# Shaping a nanobody against a Paraglaciecola toxin

The target is a toxin from Paraglaciecola: MNVKLSKLAKEDLIDIWLYGENNLGAMSADRYLDSLDVFLRYLIHFPEKFPLRQEFQPSVRLAPFKSHLVVYIHTEKYIQIVRVLHQSMDMPNQI

The starting nanobody, numbered sequentially along its chain, is: QVQLVESGGGLVQPGRSLRLSCAASGYIRFNFEMAWYRQAPGKQRELVASIENDGDTDYADSVKGRFTISRDNGKNTVYLQMNSLKPEDTAVYYCNVGLPGYWGQGTQVTVSS

Predicted complex (target, then binder):
């Protein structure tokens, strides 16, 4: 089982890092992103822990992590991270 | 802190082979994909090959069939086997891992008669 990042998910992670660096300091940004990385790796072991949300198109799973929501799909071969959105964002318009 | 060490570059004649390696030290977040890029003088850095941690690969058209990317997840190391080298392969080769994207210092590959 592997994790794959969509292009948009990569941009989301970079944006999270830039925000943290600019507003909270490099150490805080690094800690947050380190813990998010650990969370994504942990999710590999429990890929269906969060229910499939069929109200979205495409259907996705939503994994809360601190201030963010990890939007992902699970296939036989991998977890694909679709987006990593701040919890205050309007979900239907971001997927 | 994170360090990437590229090695294996050098000066070789056309048609010869080189093997590049890039060893990552430290914790690399989001290292699900590892890649080799290259940059020739006066040109922009371009993707040469990438490999996912499940072994899925992608190659630039100019190197398909000649170059092979591989990785050893236990050693946190990525390799580029470069066969049938051509003068147009002359560049500084960089490995790239993780996000926001860690880069090595580069290793020079020169293919010349």
């Amino acid at each position: 089982m592997n994790v794959k990042l969509s292009k948009l998910a990569k941009e989301d992670l970079i944006d999270i890092w830039l925000y943290g660096e600019n507003n909270l300091g490099a150490m805080s940004a690094d800690r947050y992103l380190d813990s998010l990385d650990v969370f994504l790796r942990y999710l590999i072991h429990f890929p269906e822990k969060f229910p499939l949300r069929q109200e979205f198109q495409p259907s996705v799973r939503l994994a809360p992590f601190k201030s963010h929501l990890v939007v992902y799909i699970h296939t036989e071969k991998y977890i694909q991270i679709v987006r990593v959105l701040h919890q205050s964002m309007d979900m239907p318009n971001q997927i | 802190q994170v360090q990437l060490v590229e090695s294996g570059g050098g000066l070789v004649q056309p048609g010869r082979s080189l093997r590049l390696s890039c060893a990552a030290s430290g914790y690399i977040r989001f290292n699900f994909e590892m890649a080799w890029y290259r940059q020739a003088p006066g040109k922009q850095r371009e993707l040469v090959a990438s490999i996912e941690n499940d072994g899925d690969t992608d190659y630039a058209d100019s190197v398909k069939g000649r170059f092979t990317i591989s990785r050893d997840n236990g050693k946190n190391t990525v390799y580029l086997q470069m066969n049938s080298l051509k003068p147009e392969d002359t560049a500084v080769y960089y490995c790239n891992v993780g996000l926001p994207g860690y880069w090595g210092q580069g290793t020079q590959v020169t293919v010349s008669s």

All structures and binding effects here are computed rather than measured, so they may be mistaken.

## CDR1, CDR3 and the target's W17

Would E33Y/P100H/G101S help or hurt the interaction with the target? It is predicted to help greatly. The binder's E33 gives up a salt bridge to target K10, and Y33 lies against target I14 and W17. H100 only grazes the W17 ring that proline rested on. Where glycine had no steady partner, S101 hydrogen-bonds to target W17 and E21 and, through its backbone, to D30.

The pose also shifts: binder F32 reaches target L13 and I14, while binder F30 loses a backbone hydrogen bond to target D37. No single swap can take the credit, and all three pass into the current lead.

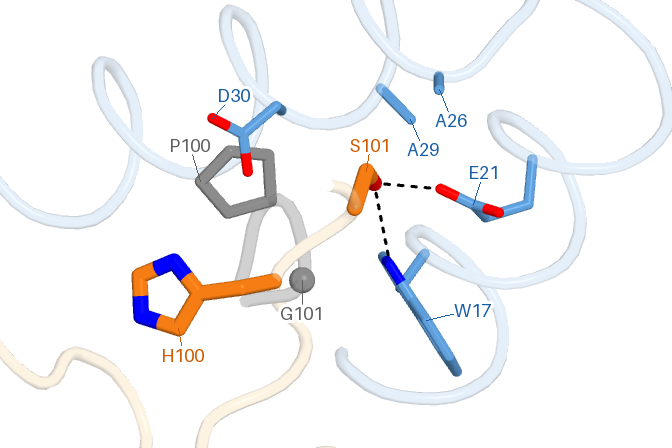
G101S and P100H near target W17, E21 and D30, with the old binder laid onto the new pose, old side chains gray, new ones orange and target residues blue. Each close-up shows one of several predicted models, with close polar atoms joined by dashes; only those that persist from model to model count as bonds in the text.

## CDR2 and the neighbouring loops

Is E52K favourable or unfavourable for binding? Favourable, the prediction says. The binder's E52 and D56 both lose salt bridges to target K7, and K52 merely brushes target E11 and I14. Elsewhere, binder Y27 settles against target D37, and framework residue Y37 against target W17. Releasing the salt bridges may let the nanobody seat itself better. K52 joins the current lead.

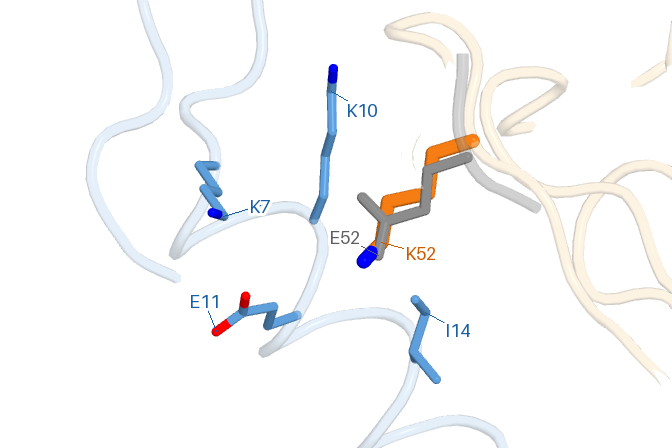
E52K beside target K7, K10, E11 and I14.

How does N31D/N53D/H100F alter the interaction? It leaves predicted binding about the same. Binder position 53 trades a hydrogen bond with target K10 for a salt bridge, position 31 still lacks a steady partner, and F100 only skims the surface. An exposed charge pair often gains little over contact with water, which may apply here. The current lead stays.

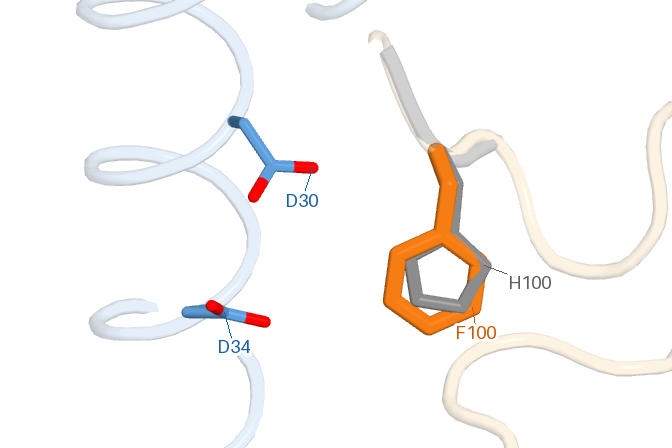
H100F near target D30 and D34.

Would K52E/D56E/H100F help or hurt? Hurt badly, in the model, with no reliable bound arrangement emerging. In the current lead these positions touch the target lightly at most, so their contacts explain little. The variant does undo the helpful E52K, which may account for part of the drop.

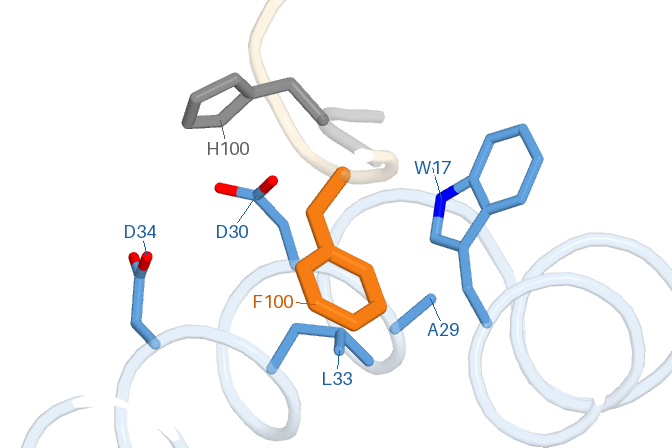
H100F near target W17, D30 and D34, with the variant laid onto the earlier pose.

Is Y33R/L99V/Y102F favourable or unfavourable? Strongly unfavourable for predicted binding, and the pose becomes uncertain. In the current lead, binder Y33 and L99 share a hydrophobic patch formed by target L13, I14 and W17, while binder Y102 hardly reaches target D30. Adding a charge and shortening the leucine could both spoil that fit.

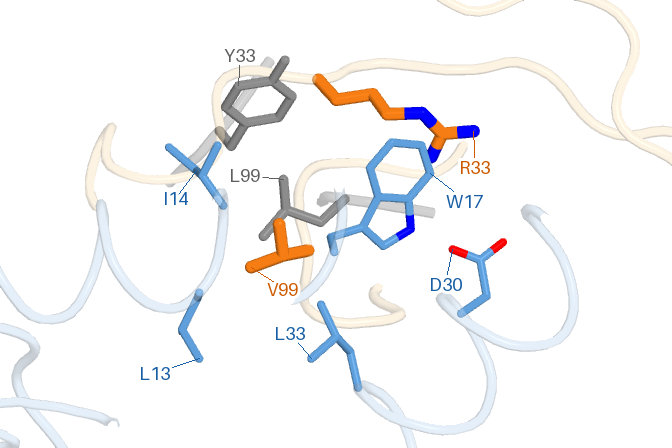
L99V and Y33R with target L13, I14 and W17.

What does D58E do to the interaction? It leaves the computed interaction essentially unaltered. Neither acid makes a lasting target contact, so the extra length seems to have nothing to reach. The swap is not kept.

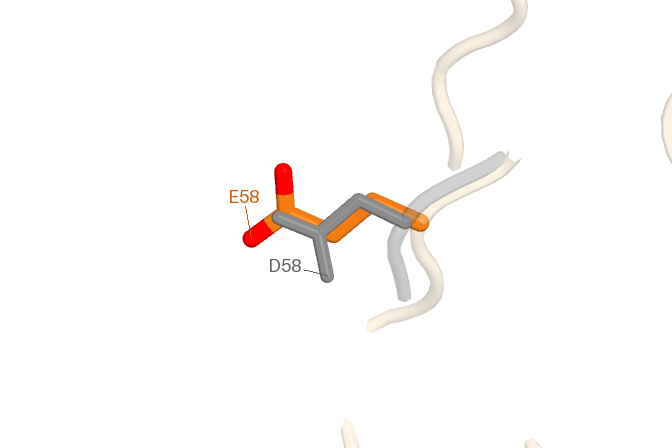
D58E, with no target residue close enough to draw.

## The hydrophobic face around the target's L13 and I14

Would F32L help or hurt? It is expected to hurt severely. The binder's F32 nestles among target L5, K10, L13 and I14, and with leucine the nanobody cannot be placed with confidence. Leucine is also hydrophobic, so the site probably needs the breadth of the flat ring.

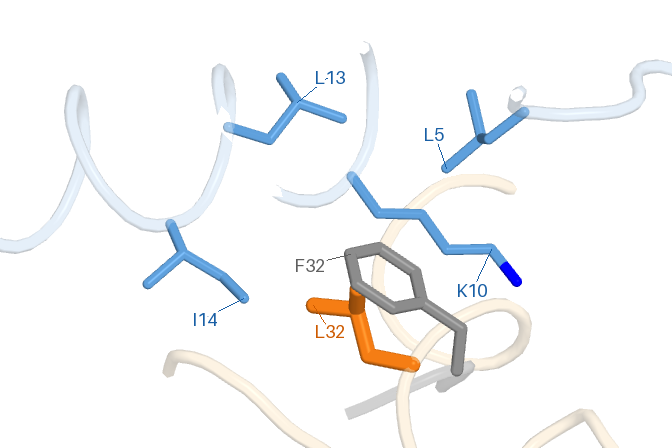
F32L among target L5, K10, L13 and I14.

Is N31T/M34E/N53D favourable or unfavourable? Unfavourable, by prediction. Binder D53 again pairs with target K10, and binder positions 31 and 34 have no steady contact before or after. The contacts do not explain the loss. Position 34 usually points into a nanobody's core, where a charge could be costly.

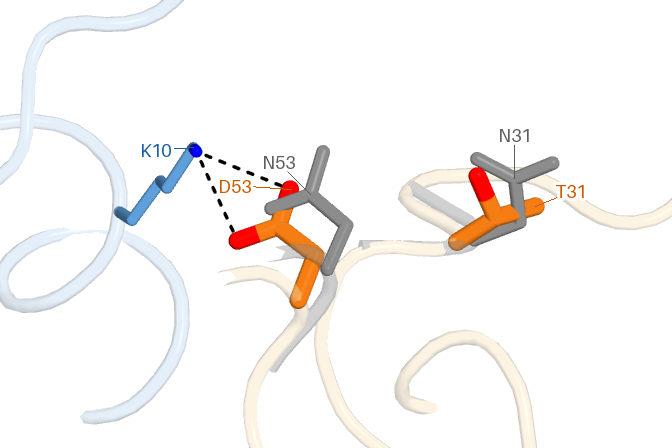
N53D and N31T with target K10.

How does R29I/F32L/S101L change the interaction? The modelled interaction is sharply diminished, leaving no trustworthy pose. Isoleucine cannot make binder R29's salt bridges to target D30 and D34, and leucine lacks the hydroxyl of binder S101. Since F32L is very damaging alone, the cost of the other swaps is unknown.

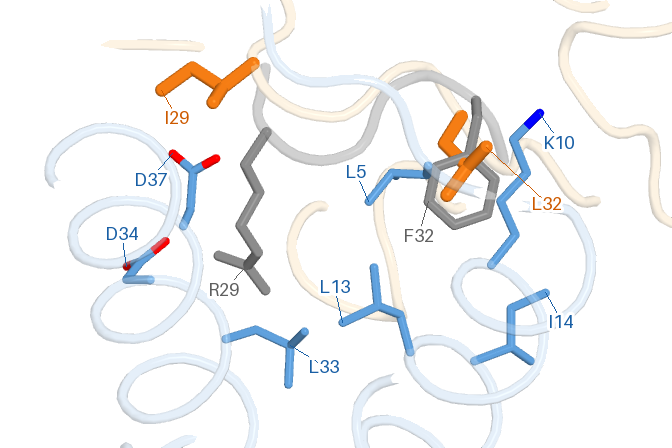
R29I and F32L near target L13, I14, D34 and D37, with the variant laid onto the earlier pose.

Would L99M help or hurt? Neither, really, as far as the model can tell. Like leucine, methionine covers target L13, I14 and W17 and keeps the backbone hydrogen bond to W17. A flexible hydrophobic chain of similar size apparently does the same job. The current lead retains L99.

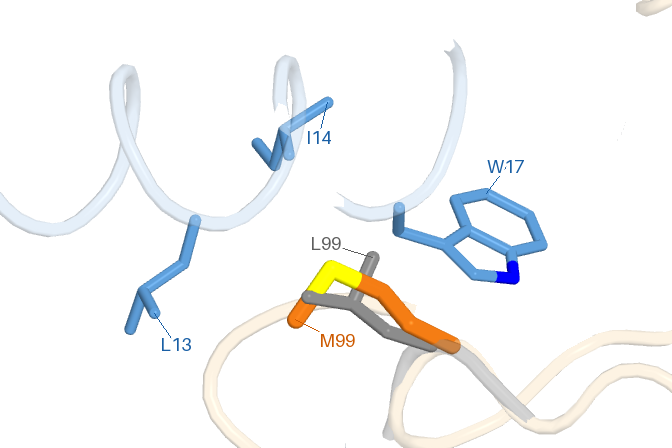
L99M against target L13, I14 and W17.

Is Y33T favourable or unfavourable? It is predicted to be highly unfavourable. The binder's tyrosine leans on target I14, and the variant has no convincing docked position. Threonine is probably too short to cover the same surface.

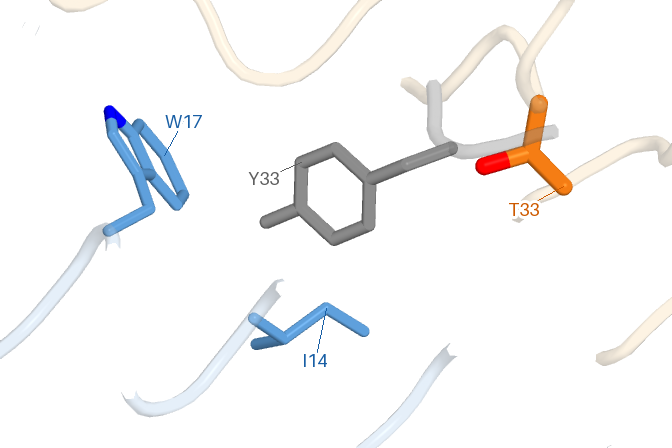
Y33T beside target I14 and W17.

How does F32R affect the interaction? Predicted binding is greatly weakened, and no clear pose remains. Arginine would bring a positive charge among target L5, L13 and I14, next to the already positive K10. Together with F32L, this suggests that the site needs both bulk and a nonpolar surface.

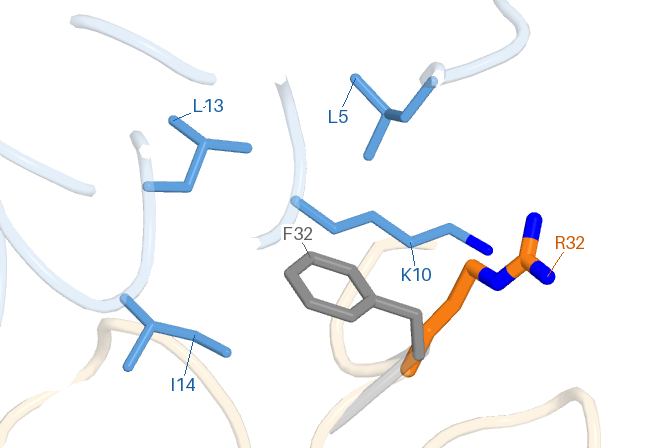
F32R among target L5, K10, L13 and I14, with the variant laid onto the earlier pose.

## Along CDR1

Would M34P help or hurt? Hurt a great deal, according to the model, which finds no dependable placement. Binder M34 has no steady target contact, so the effect is presumably indirect. Proline restricts the backbone and removes a hydrogen-bond donor, which could distort the strand supporting binder F32 and Y33.

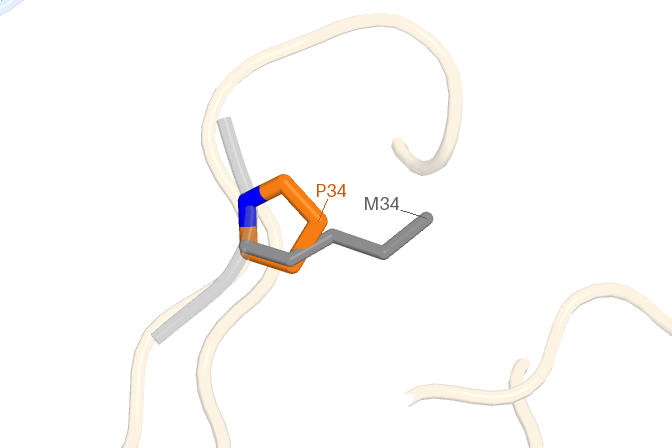
M34P laid onto the earlier pose, with no target residue near enough to draw.

Is F30I/N53D/L99I favourable or unfavourable? Very unfavourable in the prediction. Binder F30 spans target L13, L33, L36, D37 and L40, whereas I30 scarcely reaches L13. Binder I99 holds on to target I14 and W17 but loses L13 and the backbone hydrogen bond, and binder Y27, Y37 and S101 also lose packing. Isoleucine branches close to the backbone and may fit these sites poorly. The salt bridge from binder D53 to target K10 does not make up the difference.

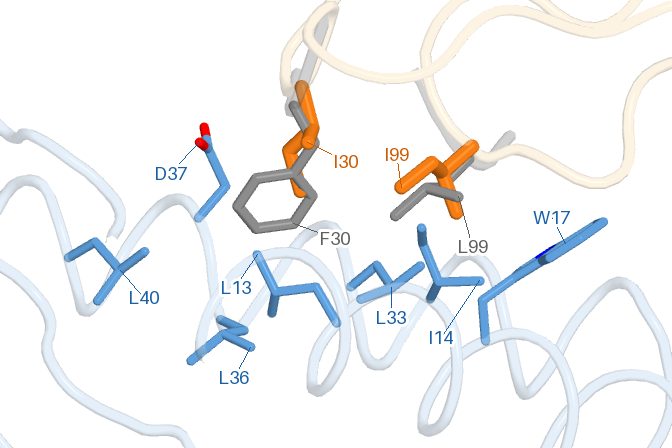
L99I and F30I with target L13, I14, W17, L33, L36 and L40.

What does N31L do to the interaction? The computed interaction is much diminished, and the pose is unresolved. Binder N31 has no stable partner on the target in the current lead, so contacts offer no explanation. A small polar residue may help shape the loop between binder F30 and F32, consistent with aspartate being tolerated in an earlier variant.

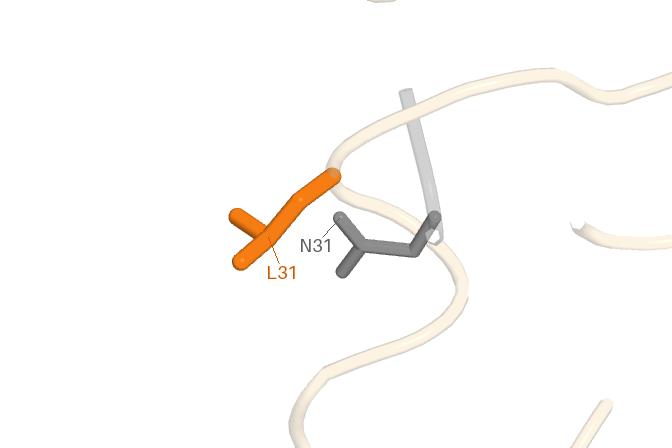
N31L laid onto the earlier pose, with no target residue within drawing range.

Would Y27E/R29M/F30L help or hurt? The prediction is that it hurts heavily, with no credible pose. Binder Y27 hydrogen-bonds to target D37, and glutamate would put like charges together there. Methionine forfeits the salt bridges to target D30 and D34, while leucine replaces a ring that rests among the target's leucines. Any of these could contribute.

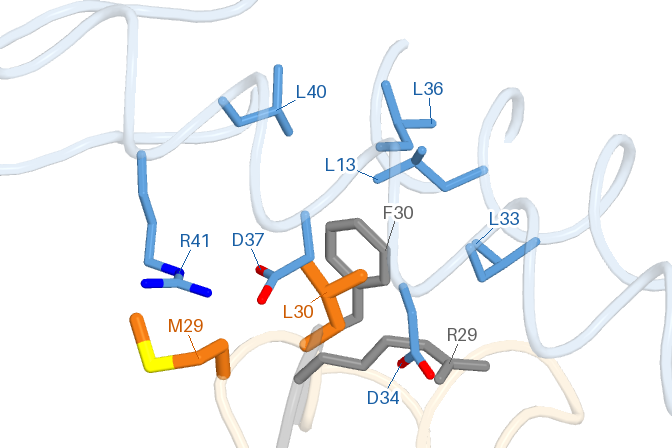
R29M and F30L near target L33, D34, D37 and L40, with the variant laid onto the earlier pose.

## CDR3 beside the target's E21 and D30

Is S101W favourable or unfavourable? Deeply unfavourable for modelled binding, and the nanobody's placement becomes doubtful. The binder's serine tucks against target A26 and D30, hydrogen-bonding to target W17, E21 and the A26 backbone. Tryptophan is probably too large for this niche and cannot reproduce the hydroxyl's bonds.

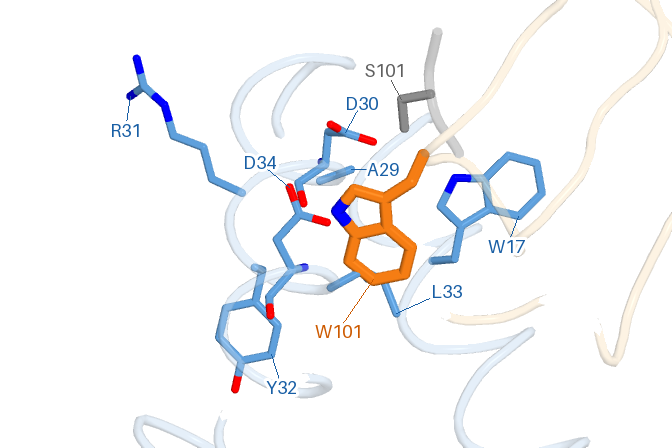
S101W near target W17, A29, D30 and L33, with the variant laid onto the earlier pose.

How does R29H/L99V/S101H alter the interaction? It is predicted to be far weaker, without a well-defined pose. Histidine, shorter and mostly neutral, is an unlikely substitute for arginine beside target D30 and D34. Valine has less reach toward target L13, and another histidine may crowd the serine's niche. The effects cannot be separated, and the current lead stands.

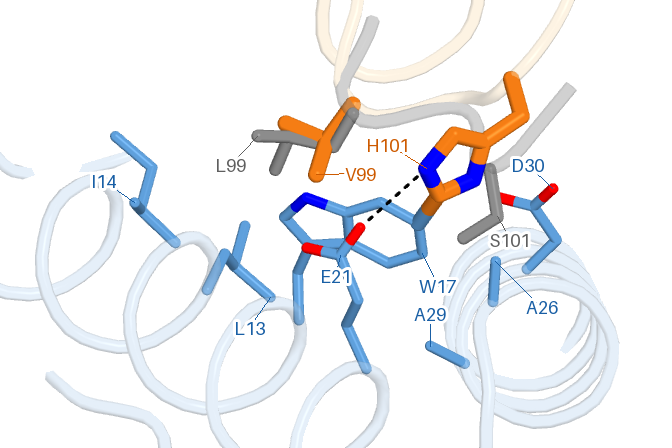
S101H and L99V with target L13, W17, E21 and D30.

## The interface as a whole

The best design carries E33Y/E52K/P100H/G101S: QVQLVESGGGLVQPGRSLRLSCAASGYIRFNFYMAWYRQAPGKQRELVASIKNDGDTDYADSVKGRFTISRDNGKNTVYLQMNSLKPEDTAVYYCNVGLHSYWGQGTQVTVSS

It is predicted to bind far better than the starting nanobody, with moderate confidence in the modelled interface.

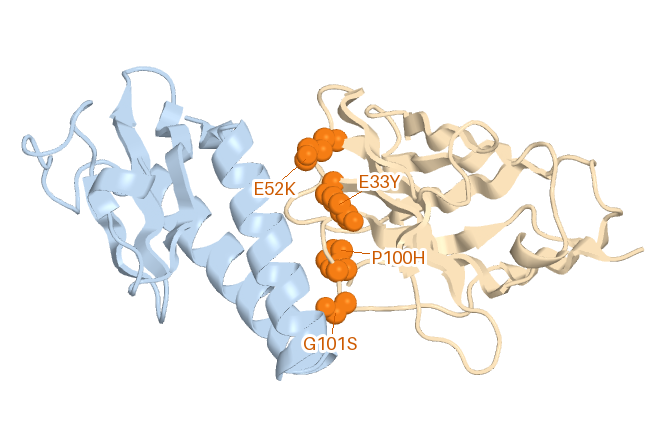
The final complex, with the target pale blue, the binder pale orange and the side chains that differ from the start as orange spheres.

The predictions favour a binder that covers the toxin's hydrophobic helical face with aromatic rings at 30, 32 and 33, plus leucine or methionine at 99. Binder Y37, N96 and W103 gather around target W17. Polar contacts border this patch: a small serine at 101 bonds to target W17 and E21, while binder R29 and Y27 meet the target's D30, D34 and D37. The case for binder positions 27, 29 and 30 rests on contacts and combined swaps only. At 52, lysine is preferred to glutamate, even at the cost of salt bridges.

The same predictions argue against shrinking or charging the aromatic positions, putting bulk at 101, or counting on an added salt bridge to improve binding. They also disfavour leucine at 31 and proline at 34, positions that seem to support the interface without steadily touching the target.